Student: An exposed phenylalanine marks this site on the RWD domain of ifkC, a probable serine/threonine-protein kinase from Dictyostelium discoideum.

The target is: MELEALQAIFNDEFITMDPIIINRNMDTIIEGIKPIRESARFRITIKPYVGDDEKCFVSIYLVVGFPEKYPVVLPSIQVLVNKGLPQKKAIELEEKLIRESQGKIGNIMIFDLCEIAKDFLNEN

The starting minibinder is: SAAERFARRFAASSEPEMSRMGRASLRRIRAIAGEGRSYRRRVQRRLAKEMYRALSRVMRRRRQ

Modelled complex:
């Protein structure tokens, strides 16, 4: 249900991606390799609020992976620079979003994280 | 449209607030089908945000 909402909110800026699945066999868990089984993965383009997309000089991609038990467990969160934001700032934003996500466990959170990211771009 | 799909899932909910909101959103989305793309997108986005917020409220209540 959250994915359909995000698609409707972000439209062309929401792009689905292939879920990451690593070590589908439970035997690899015994070998110390963590299994990853995502139910969904997607990318959202985040821009500062400026009212006109044609004059936006900064944007990032928020790459999100949902584990099977999301939102009971944390999502995978990555920030990639599209344009204008220094890599150091992208790392700061990513760390901030990961911290913010911890307080939102148990509830849908991705739109809220997008808003935090948008505010970050407006300040930097 | 993703907004229509989301509204249909809302309308099918057992939660009364979500069901009423989903039906109202479906009526609105269908009523504006003849309008320009820019206007339709703005309305659909607003409705989706409202429904997202309602879903979040319902989930928080149910966790108690």
């Amino acid at each position: 249900m959250e994915l359909e909402a995000l698609q409707a909110i972000f439209n062309d800026e929401f792009i689905t991606m292939d879920p990451i699945i690593i070590n589908r066999n439970m035997d690899t868990i015994i070998e110390g390799i963590k299994p990853i089984r995502e139910s969904a993965r997607f990318r959202i383009t985040i821009k500062p609020y400026v009212g006109d997309d044609e004059k936006c000089f900064v944007s990032i991609y928020l790459v999100v992976g949902f584990p099977e038990k999301y939102p009971v467990v944390l999502p995978s969160i990555q920030v990639l620079v599209n344009k204008g934001l220094p890599q150091k700032k992208a790392i700061e934003l990513e760390e901030k979003l990961i911290r913010e996500s911890q307080g939102k466990i148990g509830n849908i959170m991705i739109f809220d994280l997008c808003e935090i990211a948008k505010d970050f771009l407006n300040e930097n | 449209s993703a907004a229509e799909r989301f509204a249909r899932r809302f309308a099918a909910s057992s939660e009364p607030e979500m069901s009423r909101m989903g039906r109202a959103s479906l009526r609105r989305i269908r009523a504006i089908a003849g309008e320009g793309r820019s206007y339709r997108r703005r309305v659909q986005r607003r409705l989706a945000k409202e429904m997202y917020r309602a879903l979040s409220r319902v989930m928080r209540r149910r966790r108690q």

How do they meet?

Tutor: The binder's first helix lies against target residues M1 to A8, while its third covers I9, the G106 to M109 loop and that phenylalanine, F111. All structures and binding changes here are computed, not measured.

Student: Binder K49 touches target I9 and F111. What does K49L do?

Tutor: It ranks about level, so the start remains the current lead. Leucine keeps F111 but loses I9, suggesting the charge is dispensable here.

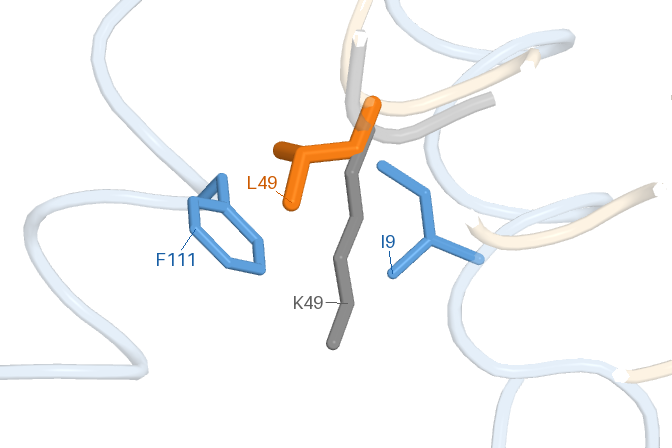
K49L beside target I9 and F111, with the old side chain gray, the new one orange and target residues blue. Each close-up shows one of several predicted models, with close polar atoms joined by dashes; the description keeps to bonds found in a majority of the models.

Student: And S56I? The serine hydrogen-bonds to target N107 and rests against I108.

Tutor: That mutant ranks lower. Isoleucine still meets I108, but the position's hydrogen bonds to N107 disappear, which may explain the cost.

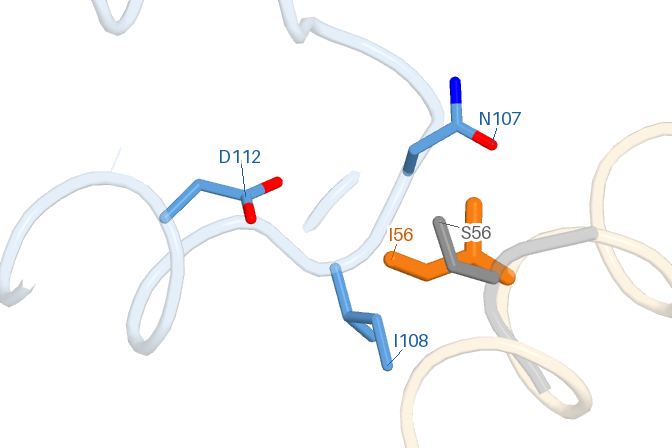
S56I with target N107, I108 and D112.

Student: What about F6L, R45P and R53L? F6 touches target M1, E4 and A5, R45 meets I9, and R53 contacts F111 and forms a salt bridge with D112.

Tutor: They come out slightly behind in the prediction. L6 keeps only A5, P45 retains I9, and L53 has no stable contact. Losing those contacts, or straining a helix with proline, could be responsible.

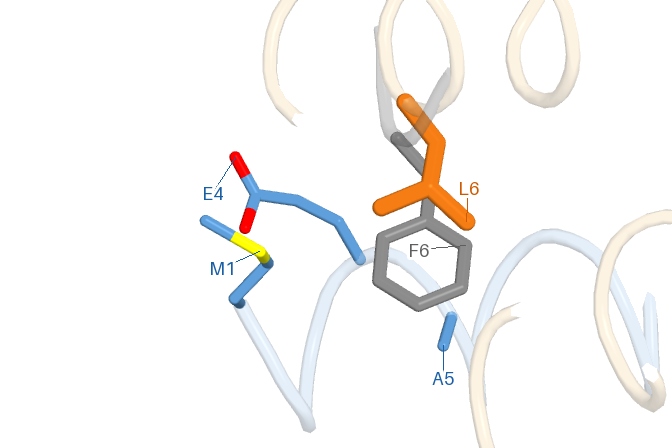
F6L with target M1, E4 and A5.

Student: Suppose F6L comes with R53H and R63N instead. R63 lies against target G106.

Tutor: This ranks higher and becomes the current lead. L6 touches E4 and A5, H53 keeps F111 without the salt bridge, and N63 hydrogen-bonds to N107 and the G106 backbone. A short amide plausibly suits that loop, though the mutations' effects cannot be separated.

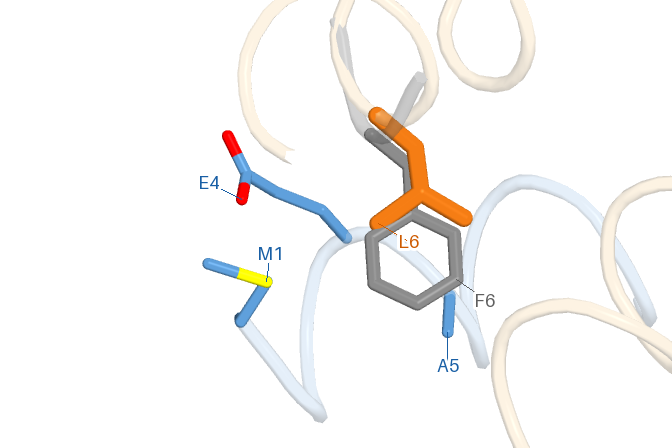
F6L in this combination, beside target M1, E4 and A5.

Student: In the first helix, A2 touches target Q7 and A8. How does A2L fare?

Tutor: It is expected to enhance affinity and is carried forward. Leucine has the same partners, so its larger nonpolar surface probably covers them more fully.

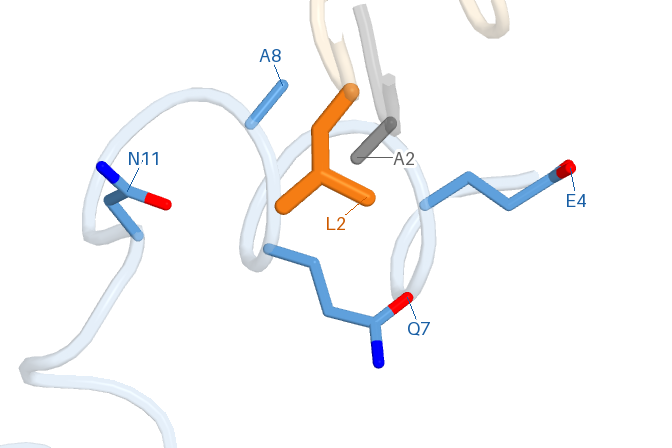
A2L with target E4, Q7, A8 and N11.

Student: What of R37P with M59Q? R37 has no lasting target contact, and M59 now touches only I108.

Tutor: The pair ranks slightly higher and joins the current lead. Q59 lies against target N107 and hydrogen-bonds to the I108 backbone, which methionine's side chain cannot readily do. That may help, although P37, still out of contact, could influence the binder's shape.

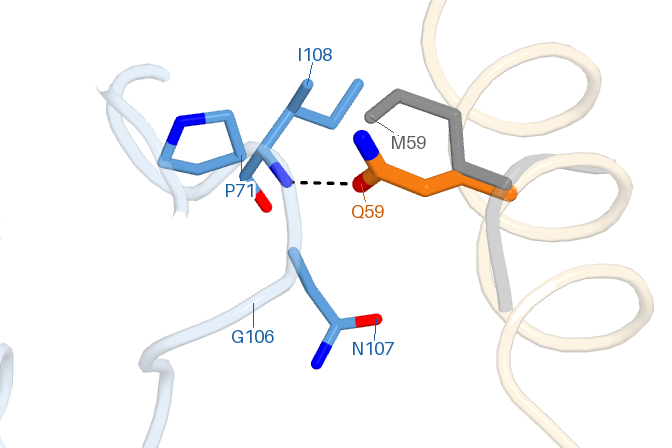
M59Q with target P71, G106, N107 and I108.

Student: Take R5H, Q59S and R60L. Q59 holds the loop as described, R5 grazes target E4, and R60 grazes N107 and D112.

Tutor: The mutant ranks lower, despite H5 hydrogen-bonding to E4, S59 bonding to N107 and L60 touching N107. Serine may be too short to reach the I108 backbone, but two arginines also vanish near acidic target residues.

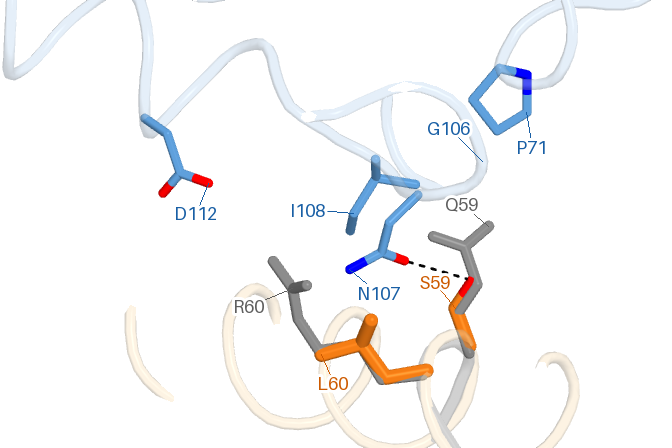
Q59S and R60L with target N107, I108 and D112.

Student: And A3M with R60H? A3 only brushes target A8, much as R60 brushes N107 and D112.

Tutor: They are expected to reduce affinity. M3 and H60 remain marginal, while binder R9 loses its packing against target E4, and L55 against I108. The cost may therefore be indirect.

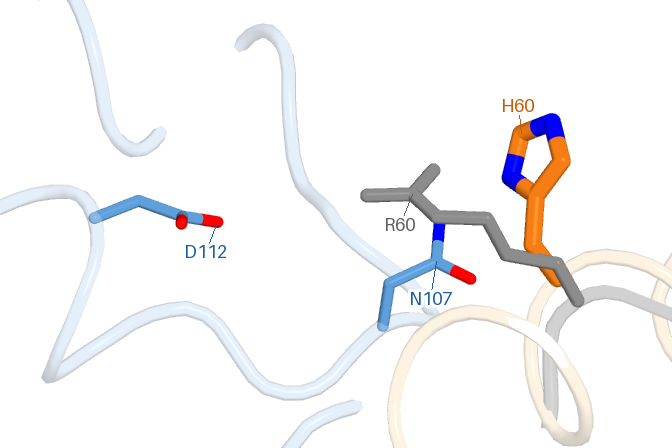
R60H with target N107 and D112.

Student: How about R45V and R60N, replacing the arginine on target I9 and the one near N107?

Tutor: That pair comes out behind in the prediction. V45 keeps I9 and N60 hydrogen-bonds to N107, but binder Y52 loses I9. Removing positive charge near an acidic target might also matter.

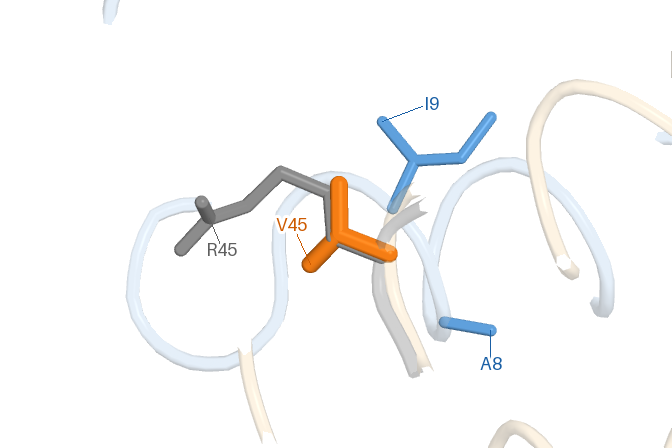
R45V with target A8 and I9.

Student: What happens with S1D and L2A? S1 has no settled partner, while L2 covers target Q7 and A8.

Tutor: The mutant ranks lower. D1 finds no partner either, and A2 keeps both. This fits the earlier preference for leucine, though aspartate may contribute.

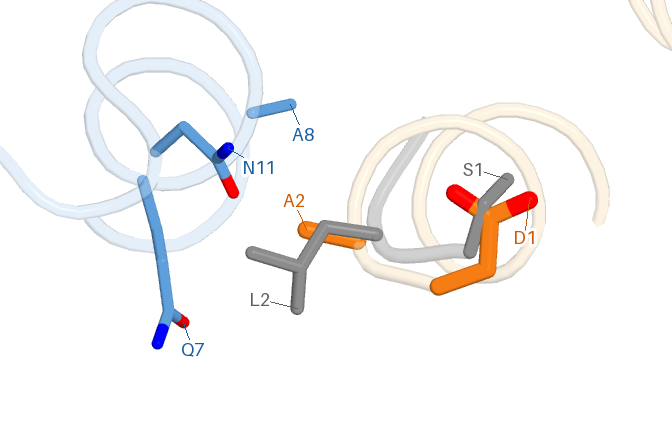
L2A and S1D with target Q7, A8 and N11.

Student: Consider A48I, Y52H and N63Y. A48 sits against target A8 and I9, and N63 bonds to G106 and N107. Y52 contacts target E2, A5, L6, I9, I108 and F111, hydrogen-bonding to E2 and the backbone of I110 and F111.

Tutor: This ranks far lower, with no reliable bound arrangement from which to read contacts. Histidine may fail to span tyrosine's pocket, isoleucine may crowd the target helix, and the amide at 63 is gone.

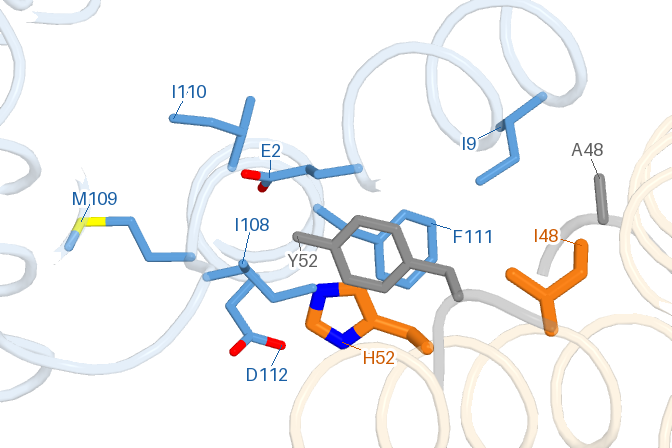
Y52H and A48I with target E2, I9 and I108 through D112.

Student: And A3T alone, where alanine skims target A8?

Tutor: Predicted affinity is essentially unchanged, and the current lead stays. Threonine also just skims A8, so this position seems peripheral.

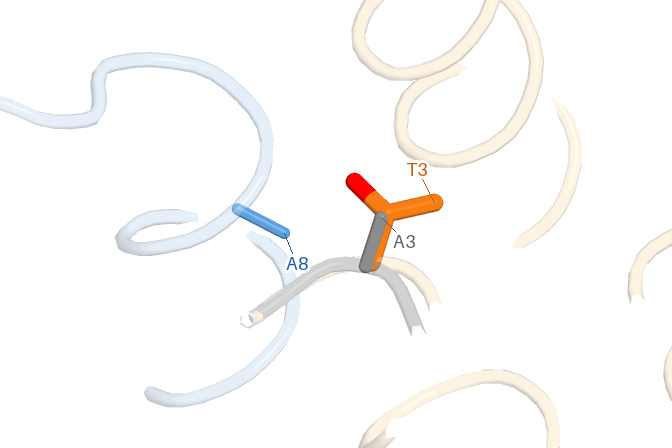
A3T with target A8.

Student: What about L55M, S56Y and R60H? L55 touches target M1 and I108, S56 now touches only I108, and R60 skirts N107 and D112.

Tutor: They rank about level and are not kept. M55 contacts M1 and E2, Y56 lies on N107 and I108, and H60 grazes N107. Other packing on M1 and E4 is lost, so gains and losses may cancel.

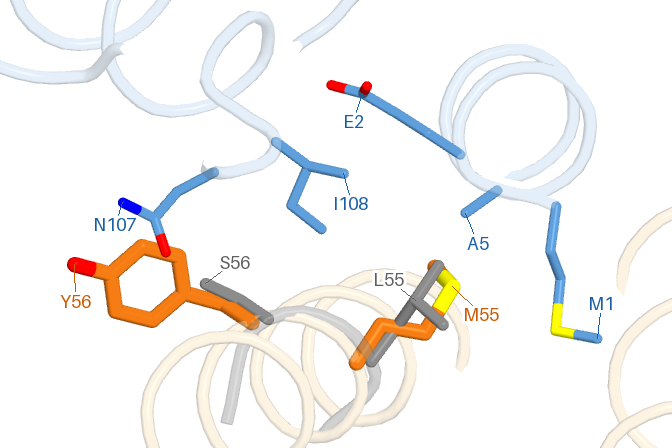
L55M and S56Y with target M1, E2, A5, N107 and I108.

Student: How does S56F do alone, at that contact with target I108?

Tutor: It roughly ties with the current lead, which stays. Phenylalanine adds contact with N107, so a ring apparently fits without offering an advantage.

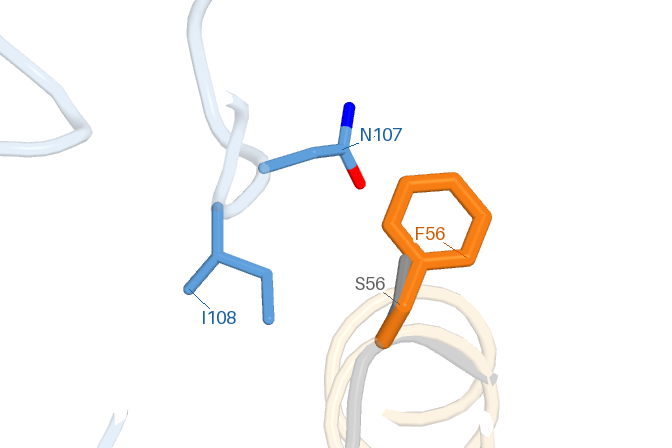
S56F with target N107 and I108.

Student: And A48V with S56I, where alanine meets target A8 and I9 and serine meets I108?

Tutor: They are expected to reduce affinity sharply, and the binder's placement becomes uncertain. S56I alone costs less in the starting design, so I suspect valine's branched side chain crowds the target helix, though A48V is never isolated.

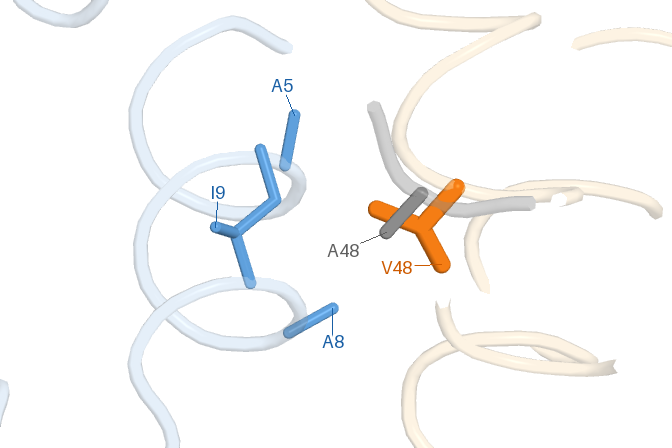
A48V with target A5, A8 and I9.

Student: What of R9W, Y52R and Q59T? R9 touches target M1 and forms a salt bridge with E4, Y52 sits between E2 and F111, and Q59 holds N107 and I108.

Tutor: The mutant comes out far behind in the prediction, with no trustworthy placement. Arginine probably suits tyrosine's largely nonpolar pocket poorly, but the other mutations remove a charge and an amide, so the cause is unresolved.

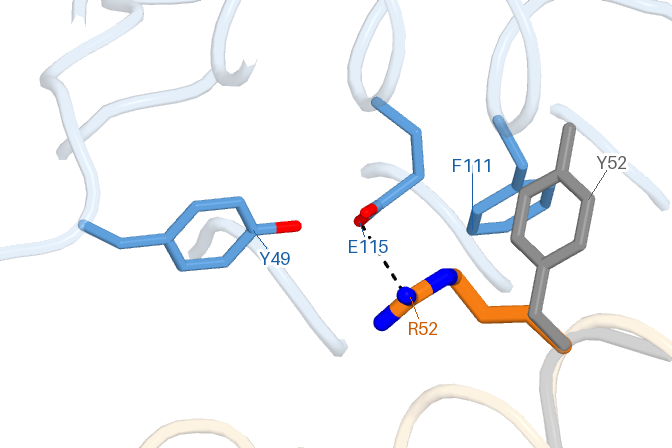
Y52R, with the old binder overlaid on the new pose, beside target Y49, F111 and E115.

Student: Which design ranks highest overall?

Tutor: The one carrying A2L, F6L, R37P, R53H, M59Q and R63N. It ranks far higher than the start, with a confidently predicted interface.

Its sequence is: SLAERLARRFAASSEPEMSRMGRASLRRIRAIAGEGPSYRRRVQRRLAKEMYHALSRVQRRRNQ

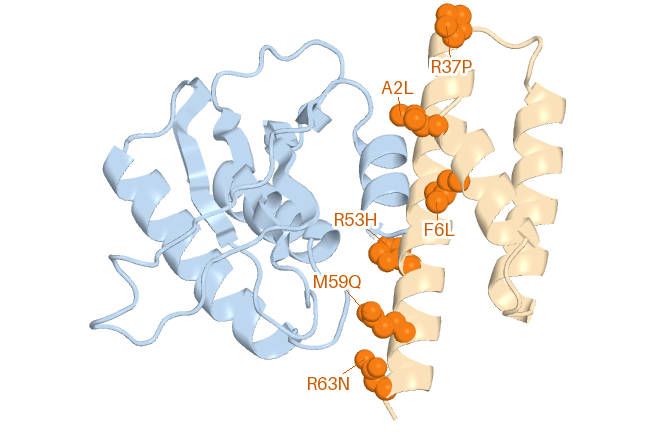
The final complex, with the target pale blue, the binder pale orange and side chains that differ from the start as orange spheres.

Student: So what does this target want from a binder?

Tutor: The predictions favor a central tyrosine at binder position 52, packing between target E2 and F111 while making hydrogen bonds, and a small alanine at 48 against A8 and I9. Both inferences rest on combined mutations.

Along the first helix, they favor leucine at 2 over target Q7 and A8, the only gain isolated to one mutation. The top design also has leucine at 6 and arginine at 9, both meeting target E4. On the third helix, it places histidine at 53 against F111, and amides at 59 and 63 that bond to the target loop's backbone.

Binder position 49 tolerates leucine, and 56 tolerates aromatic rings. The predictions argue against isoleucine at 56 and, less directly, against branching at 48, replacing Y52, or removing several interface arginines for no compensating gain.